Interviewer: What is the target?

Designer: It is a bacterial DNA-binding protein of the excisionase family, and the binder is an antibody Fv. Every structure and binding effect here comes from computation rather than measurement.

Interviewer: The target sequence is: MSDELEVEPPQPVVNETPYAFSIENAALYTGSSVWEIRDALRRGDLTPSYRGTKIRIKRSELEAWVDAMPNERL

The starting design is: VH: QVQLQQSGGGSVKPGGSLKLSCSASGFDILDFSMSWVRQTPEKRLEWVASMFVDGEPDYPDTVKGRFTISRDTVKNIVYLQMSSLRSEDTAMYYCVRIKTGSYYWGQGTTVTVSS VL: DVLLTQTPLSLPVSLGEQASISCRSSQSLLLSNGYNNLEWYLQKPGQSPKLLIYKASLLESGVPDRFSGSGSGTDFTLKISRVEAEDLGIYYCFQRFKDPYTFGGGTKLEIK

Backbone model:
Amino acid sequence: MSDELEVEPPQPVVNETPYAFSIENAALYTGSSVWEIRDALRRGDLTPSYRGTKIRIKRSELEAWVDAMPNERL
Amino acid sequence: QVQLQQSGGGSVKPGGSLKLSCSASGFDILDFSMSWVRQTPEKRLEWVASMFVDGEPDYPDTVKGRFTISRDTVKNIVYLQMSSLRSEDTAMYYCVRIKTGSYYWGQGTTVTVSS
Amino acid sequence: DVLLTQTPLSLPVSLGEQASISCRSSQSLLLSNGYNNLEWYLQKPGQSPKLLIYKASLLESGVPDRFSGSGSGTDFTLKISRVEAEDLGIYYCFQRFKDPYTFGGGTKLEIK
Repeated sequence: MSDELEVEPPQPVVNETPYAFSIENAALYTGSSVWEIRDALRRGDLTPSYRGTKIRIKRSELEAWVDAMPNERL
Repeated sequence: QVQLQQSGGGSVKPGGSLKLSCSASGFDILDFSMSWVRQTPEKRLEWVASMFVDGEPDYPDTVKGRFTISRDTVKNIVYLQMSSLRSEDTAMYYCVRIKTGSYYWGQGTTVTVSS
Repeated sequence: DVLLTQTPLSLPVSLGEQASISCRSSQSLLLSNGYNNLEWYLQKPGQSPKLLIYKASLLESGVPDRFSGSGSGTDFTLKISRVEAEDLGIYYCFQRFKDPYTFGGGTKLEIK
């Protein structure tokens, strides 16, 4: 199954840690750039959570953010 | 629930300084970008400072070098330190919590700069 | 800087009439994600501004559906389908697309 190697899931995301992503893992999970994730946080399109001093983003926030994107080019 | 209580306004002569405070309750200021917006006596609204959620500040050129936004994440307070004040800085200053679909404005505090 | 030009500056209406307010931007406000980063605020007398519309067309929580926002790129419109007394005040558009963030000059909605 050669196509299986081309469709590997983002490696940093593990089901055992289900609710929050680092900024970098959020970018991988959503197919976005790190810059796009930071910009969304700054604009208030995404709300951070924290683990210590590190920004985390809940999975539900990320999925809602992606689902809200327009389906067509404006 | 969500409240922004502002203080620190007043009257000052040109060249003076004031420090505005915005005390937040019902949420953690670490979780949001926070901004200061002023309204002139002519009712124009002007953005004057942001503290982005990642901790970086930003300012328009009109106040850059004279105004400094800061925050105390333990006391949950956002500050605007204003220096070298001019008569055109006379305005109502609002503290604003930034969240798409959930913006919140404080009650405002008045700054008057006059001889 | 992005200049936002609102028209009209003053809009007298009768209660129950439709009102329409224009905001024109000197630059496109269209983000790469397909949204326009344009907001509409209402400031009632003696109050702080309140957000009505964000991303040009999305209603803030608690805003009546008689308010609608439309437009893309440089031309944006706020409409009120039937003006009520609580809708009177000054309306501002605001862009958060490009630093410095800027407001339109305001449109005063008032009774004829």

Where is the site?

Designer: It spans target helices around Arg42 and Trp65, a strand containing Tyr50, and adjoining loops. H: and L: mark the antibody's heavy and light chains, each numbered sequentially; unprefixed residues are the target's.

Interviewer: What does the first trial, H:Asp31Gln + H:Thr100Ser + L:Tyr35Phe, do?

Designer: It far outperforms the start in silico, giving a credible binding pose where there was none. In CDR-H1, H:Gln31 rests against Thr47 and hydrogen-bonds to the Pro48 backbone. In CDR-H3, H:Ser100 hydrogen-bonds to Asp45 and, backbone to backbone, to Gly44. In CDR-L1, L:Phe35 lies on Met69 and Pro70, a nonpolar patch suited to its ring. The replacements share the credit, and all carry forward.

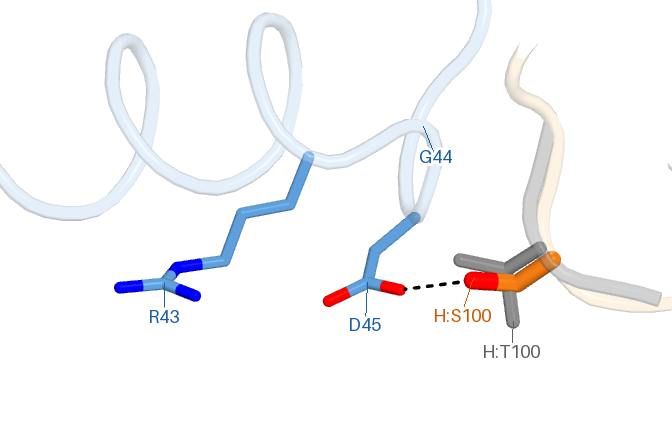
H:Thr100Ser beside Arg43, Gly44 and Asp45, with the old side chain gray, the new one orange and target residues blue. Dashes in these pictures mark polar contacts in a single prediction; only those that persist from model to model count as bonds in the text.

Interviewer: And H:Gln31Tyr + H:Val53Leu + L:Lys55His?

Designer: That comes out far behind in the prediction, with no reliable pose. It replaces the glutamine bonded to Pro48, the CDR-H2 valine against Leu41 and Pro48, and the CDR-L2 lysine paired with Asp45. Mostly uncharged histidine would be a poor substitute in that salt bridge, though any of these could be responsible.

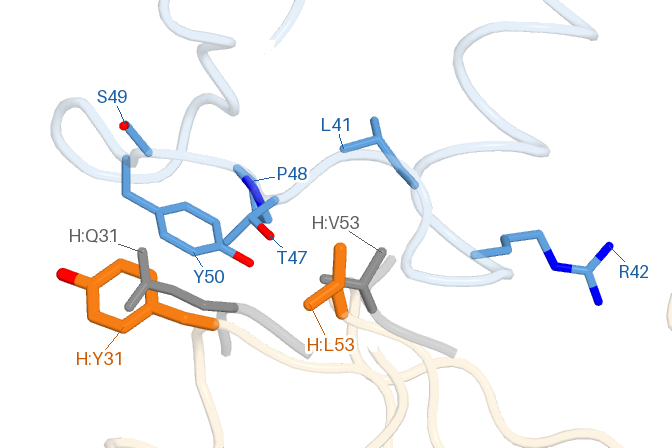
H:Val53Leu and H:Gln31Tyr with Leu41, Arg42 and Thr47 through Tyr50.

Interviewer: How about H:Leu30Arg + H:Phe52Tyr + L:Asn33Thr?

Designer: This set is predicted to be advantageous and becomes the best design so far. H:Arg30 keeps leucine's contact and backbone hydrogen bond with Tyr50, while H:Tyr52 lies against Arg42 as phenylalanine did. L:Asn33 only grazed Pro70, but threonine, with its methyl group, meets Trp65 and Met69. Hydrogen bonds also appear from the H:Val53 backbone to Tyr50 and from L:Ser32 to Glu36.

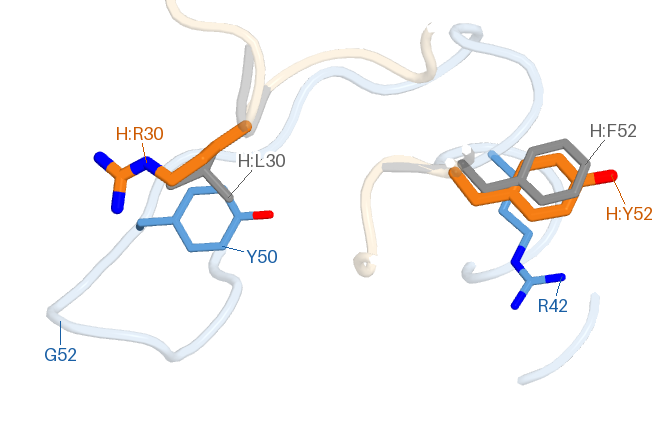
H:Leu30Arg and H:Phe52Tyr with Arg42, Tyr50 and Gly52.

Interviewer: What happens with H:Val53Pro + H:Glu56Asp + L:Asn37Ser + L:Phe97Tyr?

Designer: The variant comes out ahead in the prediction, and all four carry forward. H:Pro53 trades valine's Leu41 and Pro48 contacts for Arg42, keeping the Tyr50 bond. Shorter side chains turn glancing contacts into polar ones: H:Asp56 forms a salt bridge with Arg42, and L:Ser37 hydrogen-bonds to Arg43. In CDR-L3, L:Tyr97 retains its backbone bond to Arg43, although L:Arg96 loses a bond to that residue's backbone. H:Arg30 gains one to the Gly52 backbone. Better engagement of the arginines plausibly explains the gain.

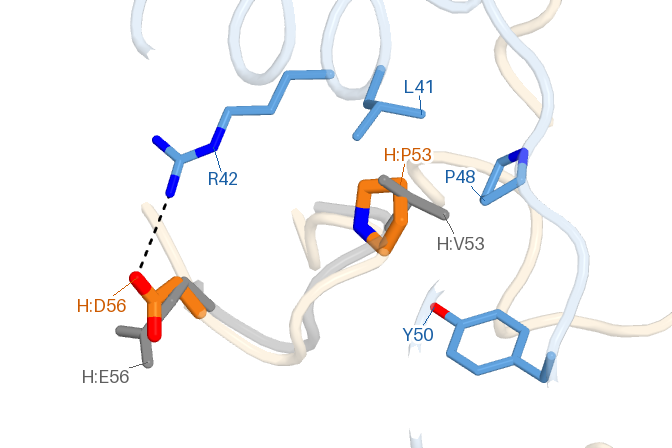
H:Val53Pro and H:Glu56Asp with Leu41, Arg42, Pro48 and Tyr50.

Interviewer: What about H:Tyr52Asp + H:Ser100Gly + L:Phe35Met?

Designer: It badly underperforms the best design so far in silico. H:Asp52 still touches Arg42, but H:Asp54 and H:Asp56 lose their salt bridges there, with H:Asp54 turning to Arg38. Glycine keeps the Gly44 backbone bond but has no hydroxyl for Asp45. Methionine reaches only Pro70, where phenylalanine also covered Ala68 and Met69.

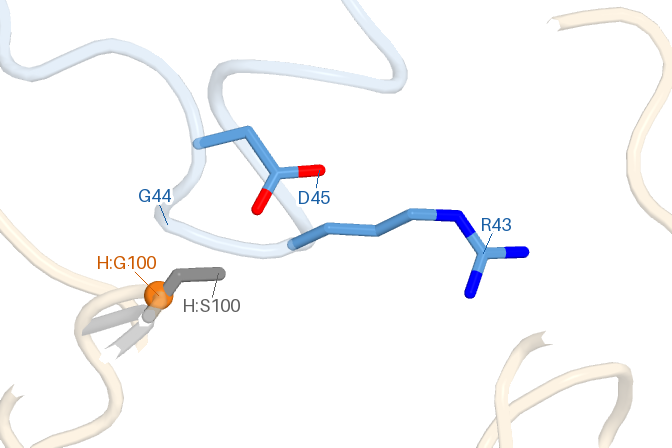
H:Ser100Gly with Arg43, Gly44 and Asp45.

Interviewer: How does L:Leu58Lys + L:Leu59Arg + L:Asp99Pro fare?

Designer: It is predicted to be tolerated, with no real change, and is not adopted. These CDR-L2 and CDR-L3 positions make no lasting target contact before or after, which probably explains the indifference.

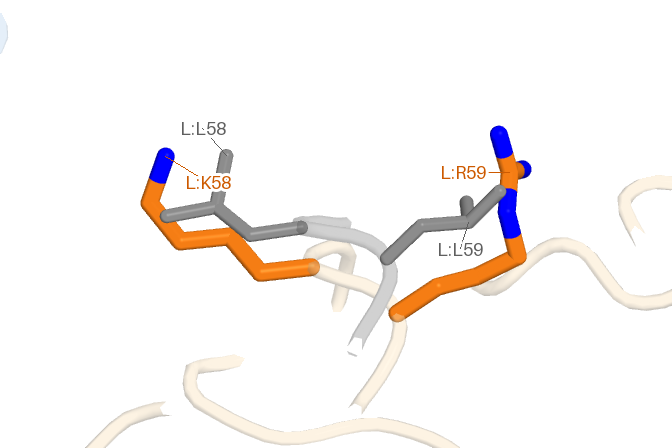
L:Leu58Lys and L:Leu59Arg, with no target residue near enough to draw.

Interviewer: And H:Gln31Arg + H:Ser33Gln + L:Phe35Ala?

Designer: The combination is predicted to be severely damaging, and the pose becomes uncertain. H:Ser33 had bonded to the Arg42 backbone, where a longer glutamine may not fit. Arginine replaces the glutamine bonded to Pro48, and alanine removes the ring covering Ala68 through Pro70.

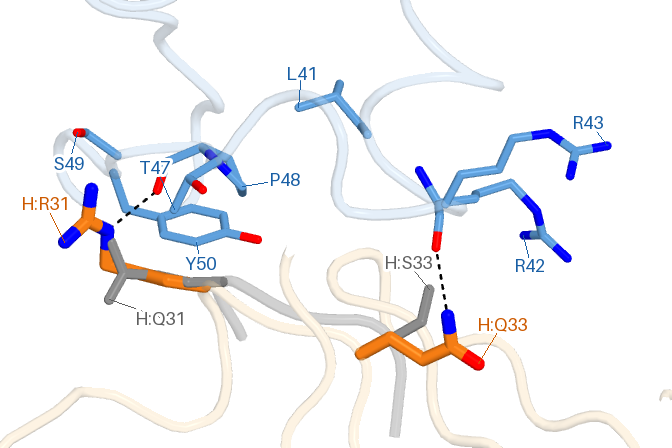
H:Gln31Arg and H:Ser33Gln with Leu41 through Arg43 and Thr47 through Tyr50.

Interviewer: What comes of H:Tyr52Leu + H:Asp54Ser + H:Ser100Leu?

Designer: It falls far behind in the prediction, without a dependable pose. Arg42 loses an aromatic neighbor and an acidic partner together. Leucine also cannot reproduce the hydrogen bond from H:Ser100 to Asp45, and may crowd that loop.

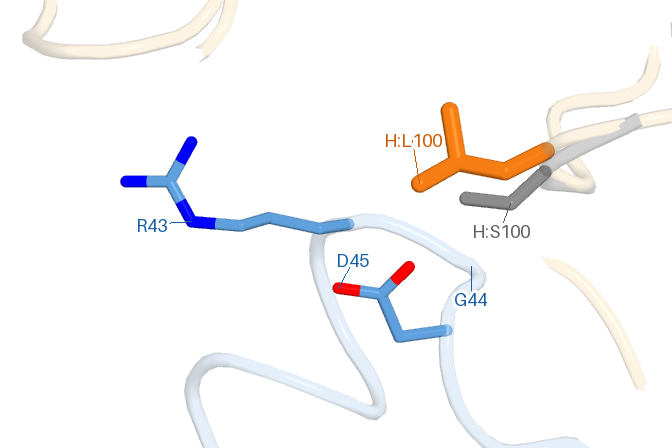
H:Ser100Leu with Arg43, Gly44 and Asp45.

Interviewer: What does H:Ser33Asp + H:Asp54Gly + L:Phe35Gly + L:Arg96Gly do?

Designer: It underperforms heavily in silico, and no trustworthy pose emerges. H:Ser33 and L:Arg96 had both bonded to the Arg42 backbone, and aspartate is poorly suited to donating such a bond. The glycines also remove the H:Asp54 salt bridge and the ring over Met69, so the cause cannot be singled out.

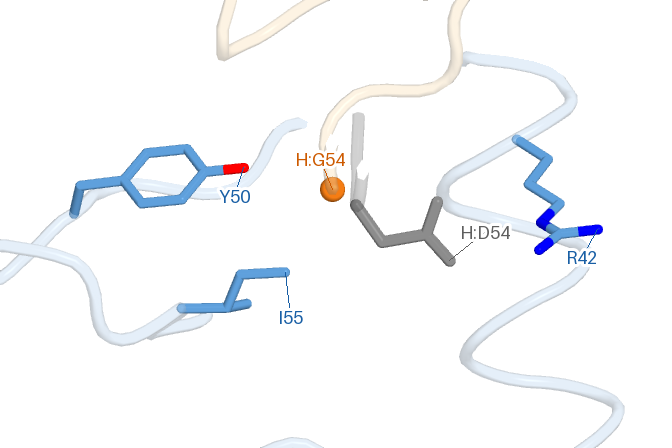
H:Asp54Gly, laid onto the earlier design's pose, with Arg42, Tyr50 and Ile55.

Interviewer: How about H:Tyr52Leu + H:Asp54Glu + H:Ser100Asp + L:Leu30Ile?

Designer: This is predicted to be strongly damaging, although a pose survives. H:Asp100 puts a negative charge beside Asp45, a likely repulsion where serine made a hydrogen bond. H:Leu52 still touches Arg42, but the longer H:Glu54 pairs with Arg38 instead and meets Ile55, while H:Asp56 loses its bridge. L:Ile30, like leucine, only skims the target near Leu74.

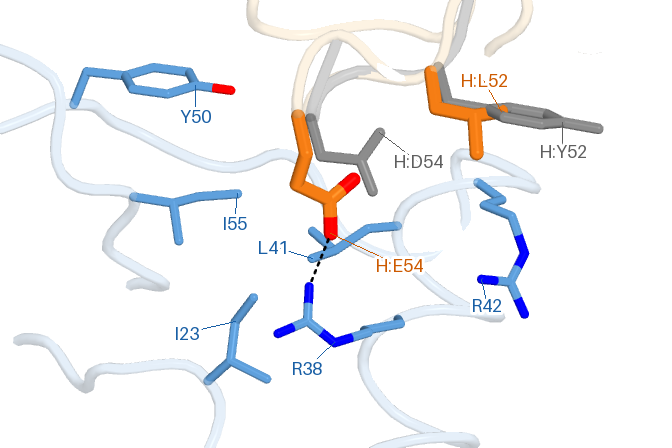
H:Asp54Glu and H:Tyr52Leu with Arg38, Leu41, Arg42, Tyr50 and Ile55.

Interviewer: And H:Asp54Gly + L:Leu31Ile + L:Tyr97Ile?

Designer: It comes out about level in the prediction, so the best design so far stays. L:Ile31 rests on Arg43 as leucine did, while L:Ile97 merely brushes it. The Arg42 salt bridges vanish, H:Gly54 takes over the backbone bond to Tyr50 from H:Pro53, and L:Thr33 regains Trp65. Those gains may compensate, but the bridges appear dispensable here, so H:Asp54Gly alone probably does not explain the earlier loss of the pose.

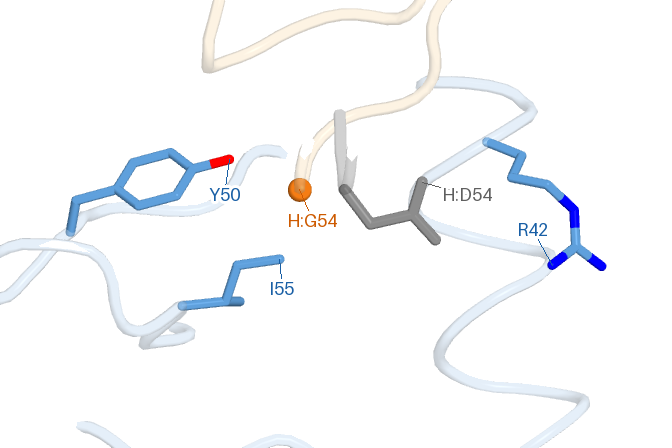
H:Asp54Gly with Arg42, Tyr50 and Ile55.

Interviewer: What about H:Asp54Ser + H:Ser100Leu + L:Leu30Pro?

Designer: In silico it underperforms by a wide margin, with no convincing pose. L:Leu30 had little contact, though proline could distort its loop. Since H:Asp54 can be spared in another setting, suspicion falls on leucine displacing the serine beside Gly44 and Asp45, but no trial isolates it.

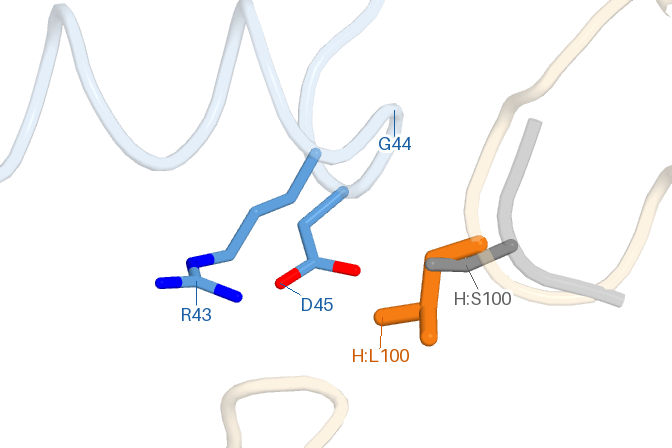
H:Ser100Leu, laid onto the earlier design's pose, with Arg43, Gly44 and Asp45.

Interviewer: How does H:Tyr52Val + H:Asp54Ile + L:Tyr97Trp fare?

Designer: It lands well behind in the prediction. H:Val52 still touches Arg42, and L:Trp97 keeps the backbone bond to Arg43. H:Ile54 exchanges the salt bridge for contacts with Arg38, Leu41 and Ile55, and H:Lys99 gains a bridge to Glu61. However, H:Pro53 slips off Arg42, H:Arg30 releases Gly52 and H:Gln31 leaves Thr47. The heavy-chain loops seem to shift, perhaps for want of the aromatic ring.

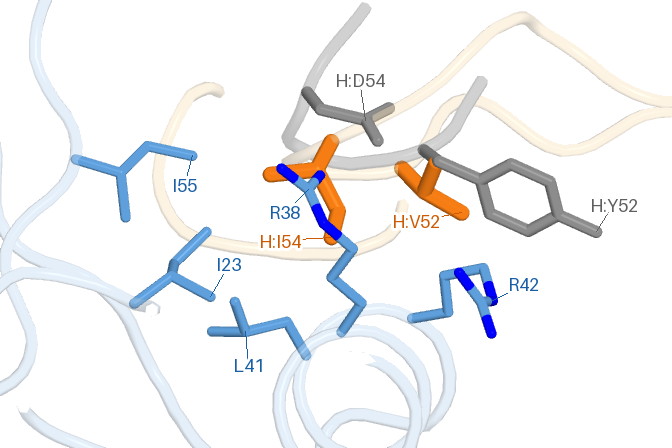
H:Asp54Ile and H:Tyr52Val with Ile23, Arg38, Leu41, Arg42 and Ile55.

Interviewer: What happens with H:Tyr52Gly + H:Pro53Leu + L:Thr33Ala?

Designer: The prediction marks it as very damaging, leaving the pose unresolved. Both rings against Arg42 disappear, and gaining glycine while losing proline probably loosens CDR-H2. Alanine also trims the side chain that touched Met69.

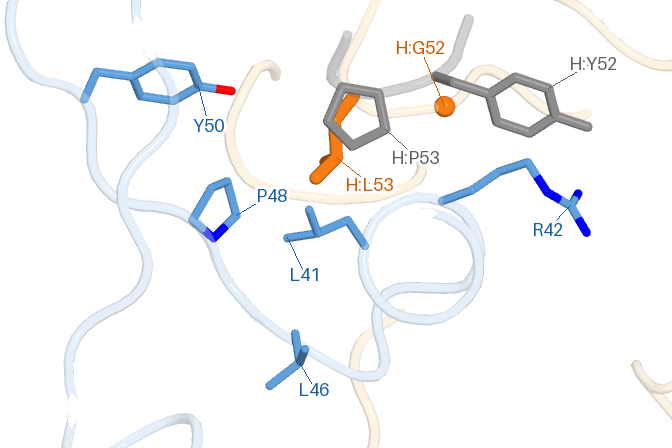
H:Pro53Leu and H:Tyr52Gly with Leu41, Arg42, Leu46, Pro48 and Tyr50.

Interviewer: And H:Phe32Trp + L:Gly34Ala + L:Phe35Tyr?

Designer: It underperforms sharply in silico. H:Trp32 spreads beyond Thr47 to Gly44, Leu46 and Pro48, and L:Ala34 sits closer against Pro70 than glycine did. Yet L:Tyr35 keeps only Ala68, L:Thr33 loses Met69, L:Ser32 loses Glu36 and H:Gln31 leaves Thr47. The added bulk or the hydroxyl may unseat CDR-L1.

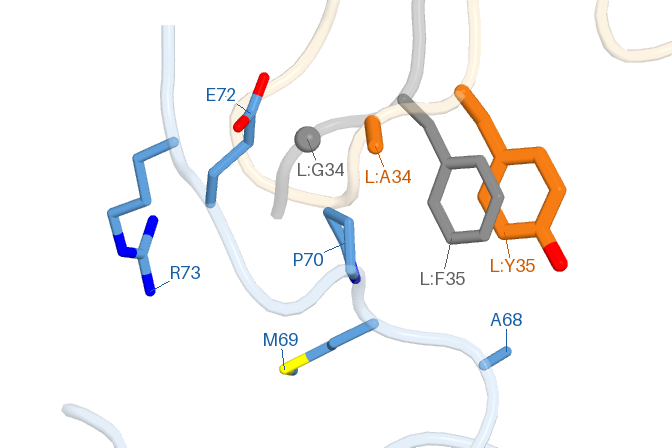
L:Phe35Tyr and L:Gly34Ala with Ala68, Met69, Pro70, Glu72 and Arg73.

Interviewer: Which design is best overall?

Designer: The one combining the first, third and fourth trials, which has a confident modelled interface and is predicted to far outperform the start: VH: QVQLQQSGGGSVKPGGSLKLSCSASGFDIRQFSMSWVRQTPEKRLEWVASMYPDGDPDYPDTVKGRFTISRDTVKNIVYLQMSSLRSEDTAMYYCVRIKSGSYYWGQGTTVTVSS VL: DVLLTQTPLSLPVSLGEQASISCRSSQSLLLSTGFNSLEWYLQKPGQSPKLLIYKASLLESGVPDRFSGSGSGTDFTLKISRVEAEDLGIYYCFQRYKDPYTFGGGTKLEIK

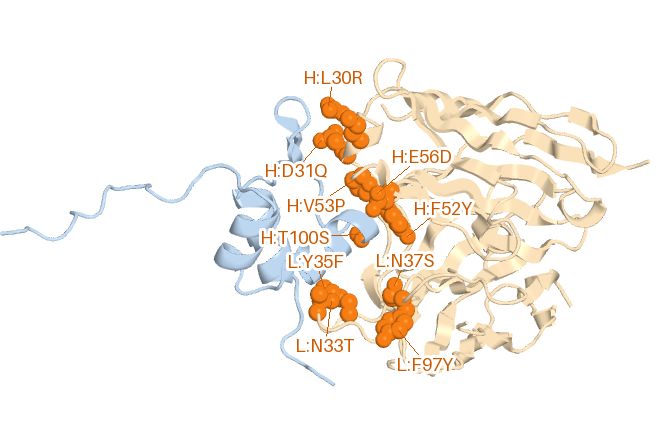
The whole final complex, with the target pale blue, the binder pale orange and side chains differing from the start as orange spheres.

Interviewer: What does this target want from a binder?

Designer: The predictions favor surrounding Arg42 and Arg43. Arg42 takes an aromatic ring at H:52, compact proline at H:53, and hydrogen bonds to its backbone from H:Ser33 and L:Arg96. Aspartates at H:54 and H:56 suit it, though their bridges seem optional. Arg43 takes an aliphatic side chain at L:31 and a small hydroxyl at L:37.

Asp45 suits serine at H:100 and lysine at L:55. H:Arg30, H:Gln31 and H:Phe32 follow the stretch from Thr47 to Gly52, while L:Thr33 and L:Phe35 cover the patch around Met69.

The predictions disfavor acid or bulk at H:100, nonaromatic residues at H:52, leucine at H:53, and giving up H:Gln31 or L:Phe35. Because every trial combines replacements, each of these preferences remains an inference.